# A minibinder against an ACT domain-containing protein

The starting design was a 75-residue minibinder that laid a helix across its target, an ACT domain-containing protein from Spirosomataceae, and paired a short strand with one of the target's own. All structures, and the direction of every change in binding, came from computation and were not checked by experiment.

Target sequence: MYEQPQPDLPTLPSWQTVFQITGFDRLNFVGDVTNAIPQDEHCRILNLSFEADGVRAFGHLTVQTNDQQHFLLITRRLQSVKGLVSITQIN

Starting binder sequence: QKEKKIRILQYQLLILIFQILANIRKYYSINIEELMKQPMSKKEMKKILKKLKKKYKQKDYIKSIKSIMKKIKNA

Backbone model:
Amino acid sequence: MYEQPQPDLPTLPSWQTVFQITGFDRLNFVGDVTNAIPQDEHCRILNLSFEADGVRAFGHLTVQTNDQQHFLLITRRLQSVKGLVSITQIN
Amino acid sequence: QKEKKIRILQYQLLILIFQILANIRKYYSINIEELMKQPMSKKEMKKILKKLKKKYKQKDYIKSIKSIMKKIKNA
Repeated sequence: MYEQPQPDLPTLPSWQTVFQITGFDRLNFVGDVTNAIPQDEHCRILNLSFEADGVRAFGHLTVQTNDQQHFLLITRRLQSVKGLVSITQIN
Repeated sequence: QKEKKIRILQYQLLILIFQILANIRKYYSINIEELMKQPMSKKEMKKILKKLKKKYKQKDYIKSIKSIMKKIKNA
């Protein structure tokens, strides 16, 4: 694994990350998950898929970020969502 | 630019629709990237927001709907 030289961060390719999410089925769980993603020019949601069976909620969230710092921020914010059981990057 | 603001508002509307539907259905999936390839006009977005406001009376939904409607009027 190689680190990229600075200061060419603006030329780095954008990253797509697929998170697999499991949590407890509760009102606004998906809302809290989607609100964990900042709505700015650095982050956007590309795809959302969620299912719930009355006990558990689980699904996939695809996000696009333009740097690793926003990826780490998103991961930490998602981990703080109440009712979250697991979050896994699957790509 | 004016078109970029409209595109941002379309994105926010799609997220709001997903959040509302995810609270009332066992399963919902949305491909936001694909839907954004078909631009929506201000008129179309206002029409959808009015329908959502009439159908879903929860205070949090109404607040979000009104916020997007106001931003569309000012764009």

On the binder's first helix, Tyr11 and Ile15 lay against target Ile45, while Phe18 sat among target Val30, Thr34, Leu48 and Phe50. Binder residues 26 to 33, comprising the strand and its flanks, formed backbone hydrogen bonds with target Ala52, Phe50, Leu48 and Leu46. Each variant was made from the best design so far, called the incumbent.

## 1. Lys26Pro/Asn31Leu

Binder Lys26, in the loop before the strand, shared a backbone hydrogen bond with target Ala52, and strand residue Asn31 grazed target Leu46 and Asn47. The mutant complex was predicted to be far looser than the starting one.

No reliable placement emerged. Proline lacks an amide hydrogen and restricts the backbone, which may have disturbed strand pairing, but its effect was not separated from that of the leucine.

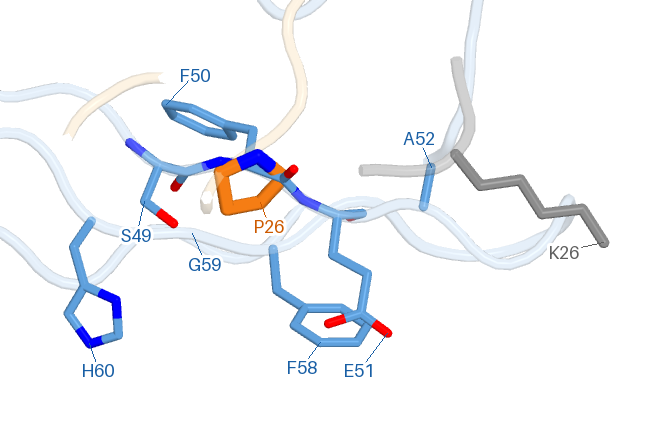
Lys26Pro is laid onto the earlier design's pose near target Phe50, Glu51 and Ala52, with the old side chain gray, the new one orange and target residues blue. Dashes in these pictures mark polar contacts in a single prediction; the description keeps to bonds found in a majority of the models.

## 2. Ile15Arg

Ile15, on the binder's first helix, rested against target Ile45. Its mutation to arginine undermined the modelled interaction.

Arg15 still touched Ile45, reached target Gln39 and hydrogen-bonded to the backbone of target Thr34 and Ile37, while binder Asn23 lost contact with target Leu27. The new bonds probably did not repay the cost of partly burying a charge.

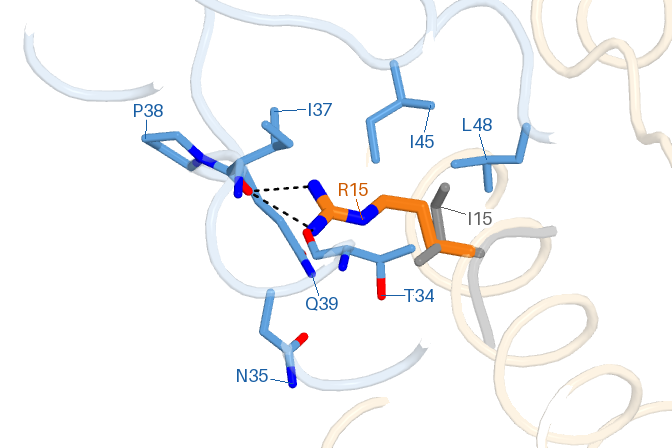
Ile15Arg is shown with target Thr34, Ile37, Gln39 and Ile45.

## 3. Ala22Pro/Lys26Tyr/Asn31Arg

Ala22 of the binder helix touched target Val30, Lys26 bonded to target Ala52, and Asn31 lay at the fringe of the interface. In the prediction, the three mutations seemed to hurt binding severely.

The binder found no dependable position. A proline inside a helix was a plausible cause, although no mutation was tested alone.

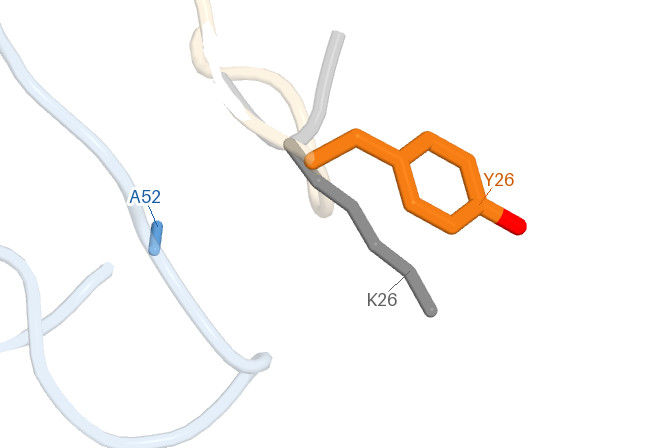
Lys26Tyr is shown beside target Ala52.

## 4. Gln19Ile/Ser29Thr/Lys66Glu

Binder Gln19 touched Gly31 of the target helix and hydrogen-bonded to its Thr34 and Asn35. On the binder strand, Ser29 bonded to the backbone of target Leu48 and touched Ser49; Lys66, in the fourth helix, had no lasting target contact. Compared with the incumbent, this variant showed a gain in predicted affinity, and all three mutations were carried forward.

Ile19 lay against target Gly31 and Thr34, and Thr29 hydrogen-bonded to target Ser49. Binder Ala22 and Tyr61 gained contacts with target Phe50 and Asn28, respectively, while Asn23 lost those with target Leu27 and the Asn28 backbone. Isoleucine may have suited the flat surface at a glycine, and threonine generally favors strands, but the credit could not be divided.

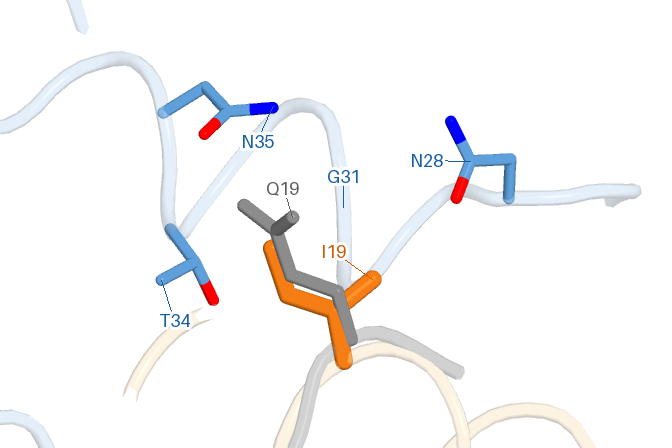
Gln19Ile is shown with target Gly31, Thr34 and Asn35.

## 5. Lys26Gly

In the new incumbent, binder Lys26 formed a salt bridge with target Asp25 and lay against target Ala52, to which its backbone was bonded. Following Lys26Gly, the complex was computed to be more stable, and this variant became the incumbent.

Gly26 kept only the backbone bond. Binder Ile32 gained contact with target Leu48, and Tyr61 left target Asn28. The salt bridge was apparently dispensable, and glycine's conformational freedom may have eased the turn from helix to strand.

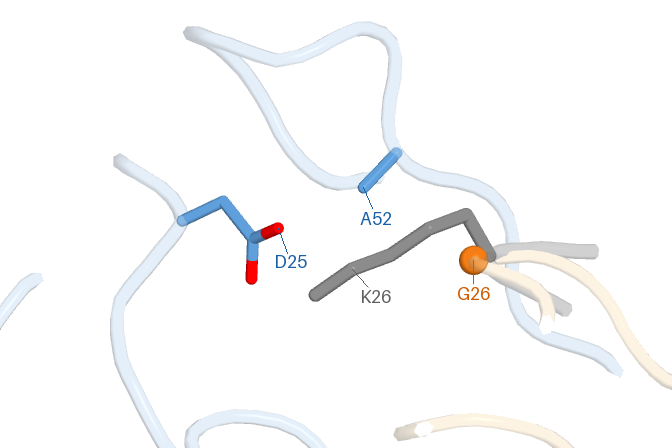
Lys26Gly is shown with target Asp25 and Ala52.

## 6. Gln12Leu/Gly26Lys

Gln12 of the binder's first helix only brushed target Gln39, and Gly26 held the backbone bond to target Ala52. The binder bearing both mutations was expected to engage the target less tightly than the incumbent did.

Both contacts survived, but binder Ile32 parted from target Leu48. The loss was consistent with undoing the glycine's benefit, though the leucine could also have contributed.

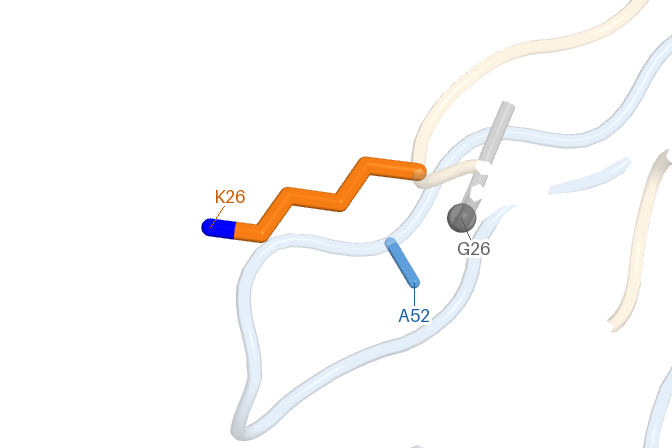
Gly26Lys is shown beside target Ala52.

## 7. Gln12Leu

Here binder Gln12, with its glancing contact to target Gln39, was mutated alone. The resulting complex was predicted to be far looser than the incumbent's.

Leu12 likewise skimmed Gln39, and binder Ile32 again lost target Leu48. These small changes explained neither the size of the loss nor why it was milder when Lys26 was also present.

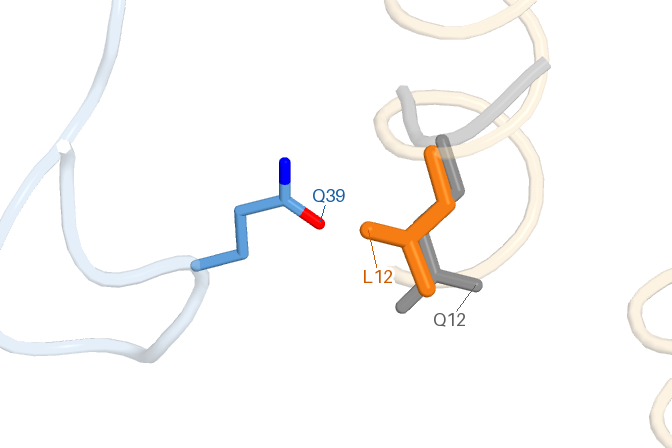
Gln12Leu is shown beside target Gln39.

## 8. Ile32Glu

Ile32, at the start of the binder's second helix, nestled against target Ile45 and Leu48 and shared a backbone hydrogen bond with Leu46. With glutamate there, the computed interaction was badly undermined.

No trustworthy arrangement was found. A carboxylate probably could not shed its water to occupy a site lined by aliphatic side chains.

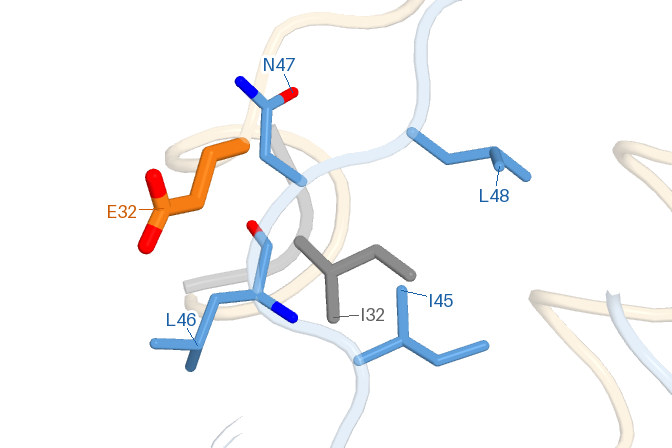
Ile32Glu is shown with target Ile45, Leu46 and Leu48.

## 9. Phe18Tyr

Binder Phe18 reached both Val30 on the target helix and Leu48, Ser49 and Phe50 on the target strand. Tyrosine seemed to hurt predicted binding greatly.

The variant could not be placed with confidence. Since the only addition was a hydroxyl group, this largely nonpolar site probably lacked room or a suitable partner for it.

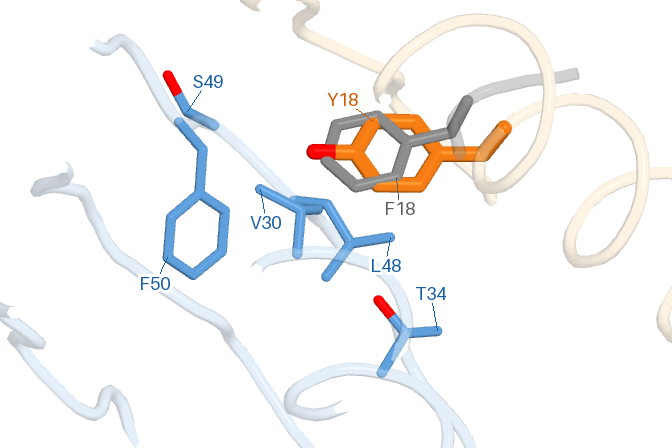
Phe18Tyr is shown among target Val30, Thr34, Leu48 and Phe50.

## 10. Arg7Ala/Ile15Leu/Tyr27Lys

On the binder helix, Arg7 made no persistent contact and Ile15 touched target Ile45; on the strand, Tyr27 lay against target Glu51. Relative to the incumbent, the variant showed essentially no change in predicted affinity, and it was not adopted.

Leu15 and Lys27 kept the same partners, suggesting tolerant positions, although opposing effects could have cancelled. Binder Ile32 lost target Leu48 here too, so that loss alone was a poor explanation for the earlier setbacks.

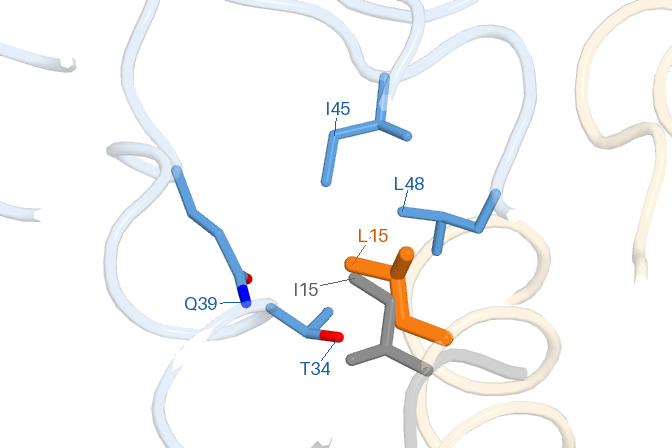
Ile15Leu is shown with target Thr34, Gln39, Ile45 and Leu48.

## 11. Tyr11Glu/Tyr28Phe/Ile32Val

Binder Tyr11 rested on target Ile45 and hydrogen-bonded to its backbone, Tyr28 paired with the backbone of target Phe50, and Ile32 covered target Ile45 and Leu48. Following the three mutations, the modelled complex was much less stable.

No clear binding mode remained. Glutamate and the shorter valine may both have stripped nonpolar cover from target Ile45, but the individual effects were unresolved.

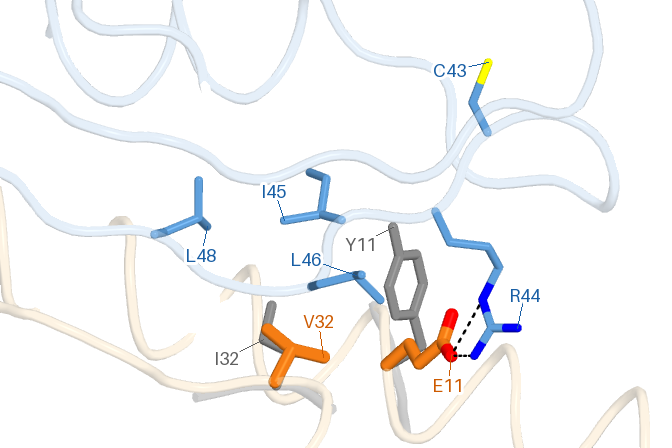
Ile32Val and Tyr11Glu are shown with target Arg44, Ile45, Leu46 and Leu48.

## 12. Phe18Trp/Glu33Ile

Binder Phe18 sat between the target's helix and strand, while Glu33, in the second helix, touched target Leu46 and bonded to its backbone. The double mutant was predicted to engage the target far less tightly than the incumbent did.

Its position was uncertain. Tryptophan may have crowded its site, or the β-branched isoleucine may have fitted poorly near the start of a helix.

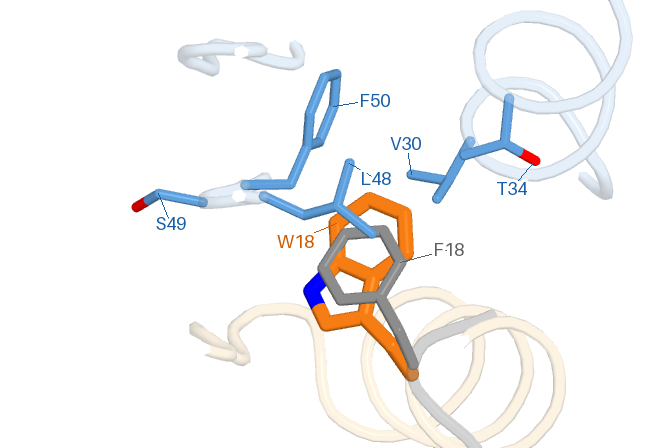
Phe18Trp is shown among target Val30, Thr34, Leu48 and Phe50.

## 13. Ile19Asn/Ile30Val/Glu33Asp

Binder Ile19 lay on target Gly31 and Thr34. Strand residue Ile30 touched target Leu48 and made backbone hydrogen bonds to it and Asn47, and Glu33 held target Leu46. The complex bearing these mutations was expected to be far looser than the incumbent's.

No convincing placement was obtained. Together the mutations added polarity against the target helix and shortened two side chains along its strand, which may have weakened the packing on both.

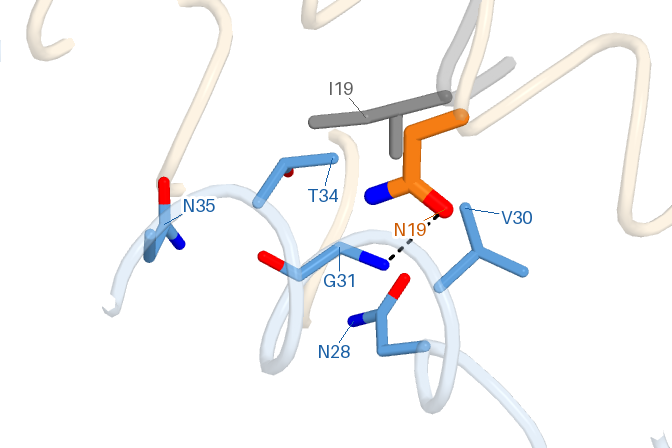
Ile19Asn is shown with target Gly31, Thr34 and Asn35.

## 14. Phe18Trp

Binder Phe18, in contact with target Val30, Leu48, Ser49 and Phe50, was now changed to tryptophan alone. This mutation was enough to undermine the predicted interaction severely.

Trp18 kept those partners and added packing and a hydrogen bond with target Thr34. Elsewhere, binder Asn23 bonded to the backbone of target Gly31, Ile32 shifted its packing from target Leu48 to Leu46, and Tyr11 no longer rested on target Ile45. The larger ring apparently fitted only by displacing the surrounding interface.

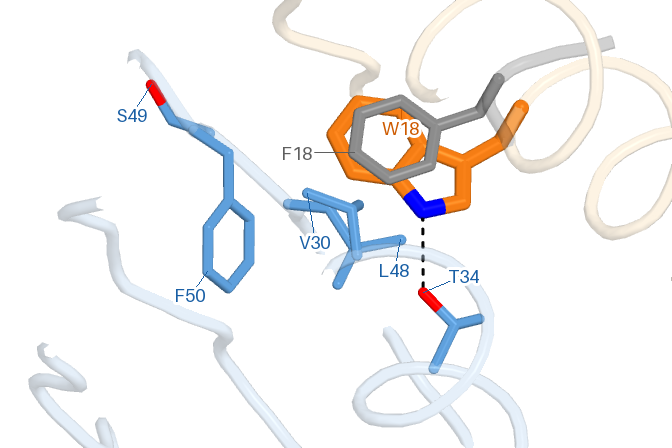
Phe18Trp is shown with target Val30, Thr34, Leu48, Ser49 and Phe50.

## 15. Tyr11Phe/Asn23Lys

On the binder helix, Tyr11 touched target Ile45 and hydrogen-bonded to its backbone, and Asn23 hydrogen-bonded to target Asn28. The pair of mutations seemed to do great harm to computed binding.

The binder had no well-defined position. Phenylalanine lacks tyrosine's hydroxyl and lysine cannot mimic an amide, so either or both polar anchors may have mattered.

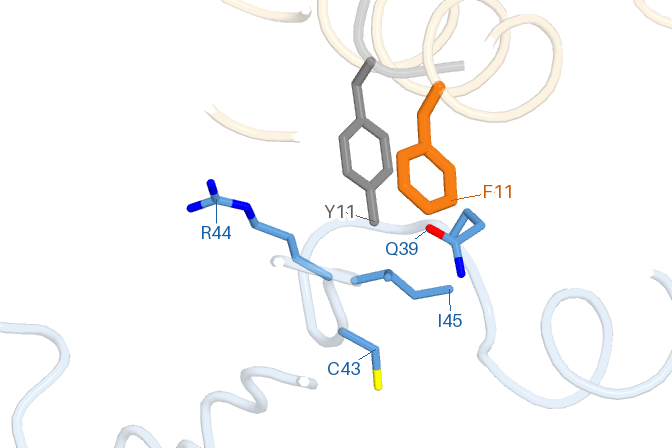
Tyr11Phe is shown with target Gln39, Cys43, Arg44 and Ile45.

## 16. Gln12Phe/Tyr27Phe/Glu33Val

Binder Gln12 grazed target Gln39, Tyr27 touched target Glu51, and Glu33 held target Leu46. Compared with the incumbent, the variant showed a large loss of predicted affinity.

Phe12 made fuller contact with Gln39, Phe27 and Val33 kept the existing contacts, and binder Ile32 lost target Leu48. The contacts offered little explanation. The result echoed Gln12Leu and hinted that position 12 disfavored nonpolar residues, though the other mutations could have contributed.

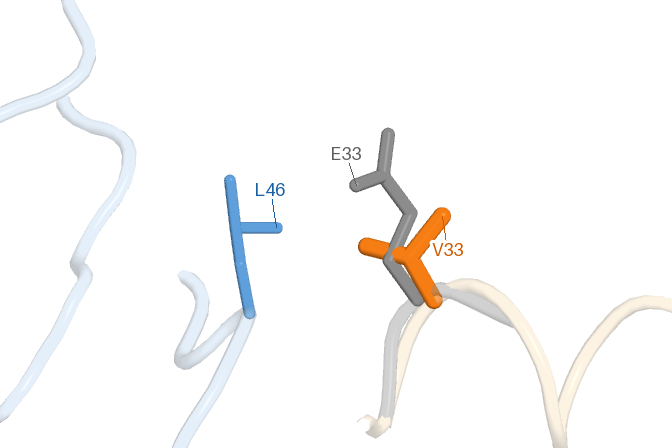
Glu33Val is shown beside target Leu46.

## 17. Gln1Ser/Tyr27Lys

Gln1, at the binder's amino terminus, had no sustained contact with the target, and Tyr27 lay against target Glu51. Following these mutations, the complex was predicted to be more stable, and both were kept.

Ser1 made no lasting contact either, and Lys27 rested on Glu51. A positive charge beside that carboxylate may have helped, but no salt bridge appeared, and the same mutation brought no net gain in variant 10. The source of the improvement remained uncertain.

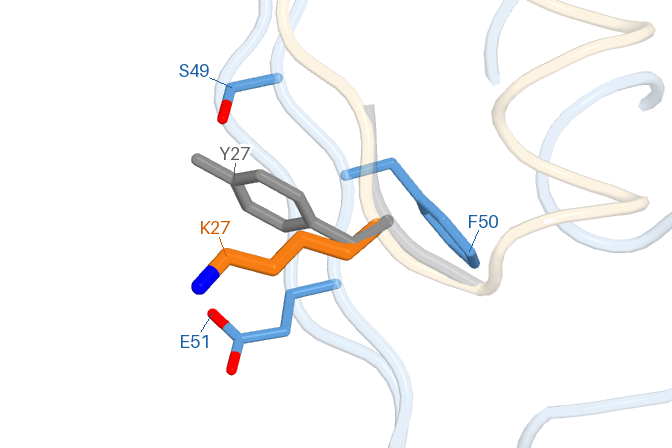
Tyr27Lys is shown with target Ser49, Phe50 and Glu51.

## The final design and the target's preferences

Variant 17 was the best overall. It carried Gln1Ser/Gln19Ile/Lys26Gly/Tyr27Lys/Ser29Thr/Lys66Glu, had a confidently modelled interface, and was predicted to bind far better than the starting design.

Final binder sequence: SKEKKIRILQYQLLILIFIILANIRGKYTINIEELMKQPMSKKEMKKILKKLKKKYKQKDYIKSIESIMKKIKNA

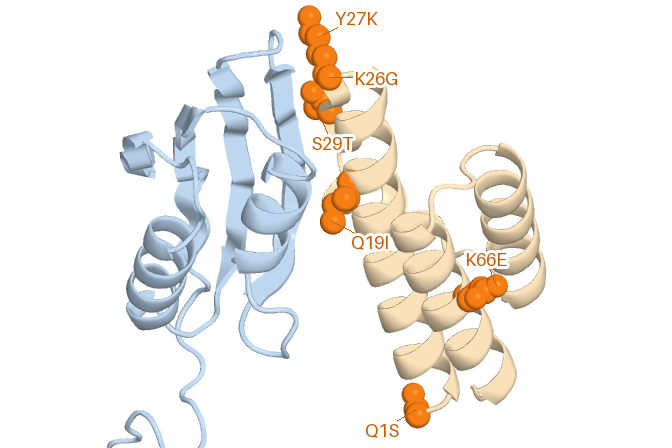
The whole final complex is shown with the target pale blue, the binder pale orange and the side chains that differ from the start as orange spheres.

The predictions favored a binder that paired its backbone with target Leu46, Leu48, Phe50 and Ala52 and covered the adjacent nonpolar surface with closely fitting side chains. The clearest preferences were phenylalanine at binder position 18, between target Val30 and Phe50; a nonpolar residue such as isoleucine at 32, over target Ile45 and Leu48; and glycine at 26, in the turn. They also favored an aliphatic residue over arginine at 15, and glutamine over leucine at 12.

Support for binder Ile19 against the target helix, Thr29 and Lys27 along the strand, and the hydrogen bonds of Tyr11 and Asn23 came only from combined mutations, as did the warning against proline in the helix or turn. Above all, the predictions argued against enlarging the ring at position 18 or placing a charge against target Ile45, even where doing so added hydrogen bonds.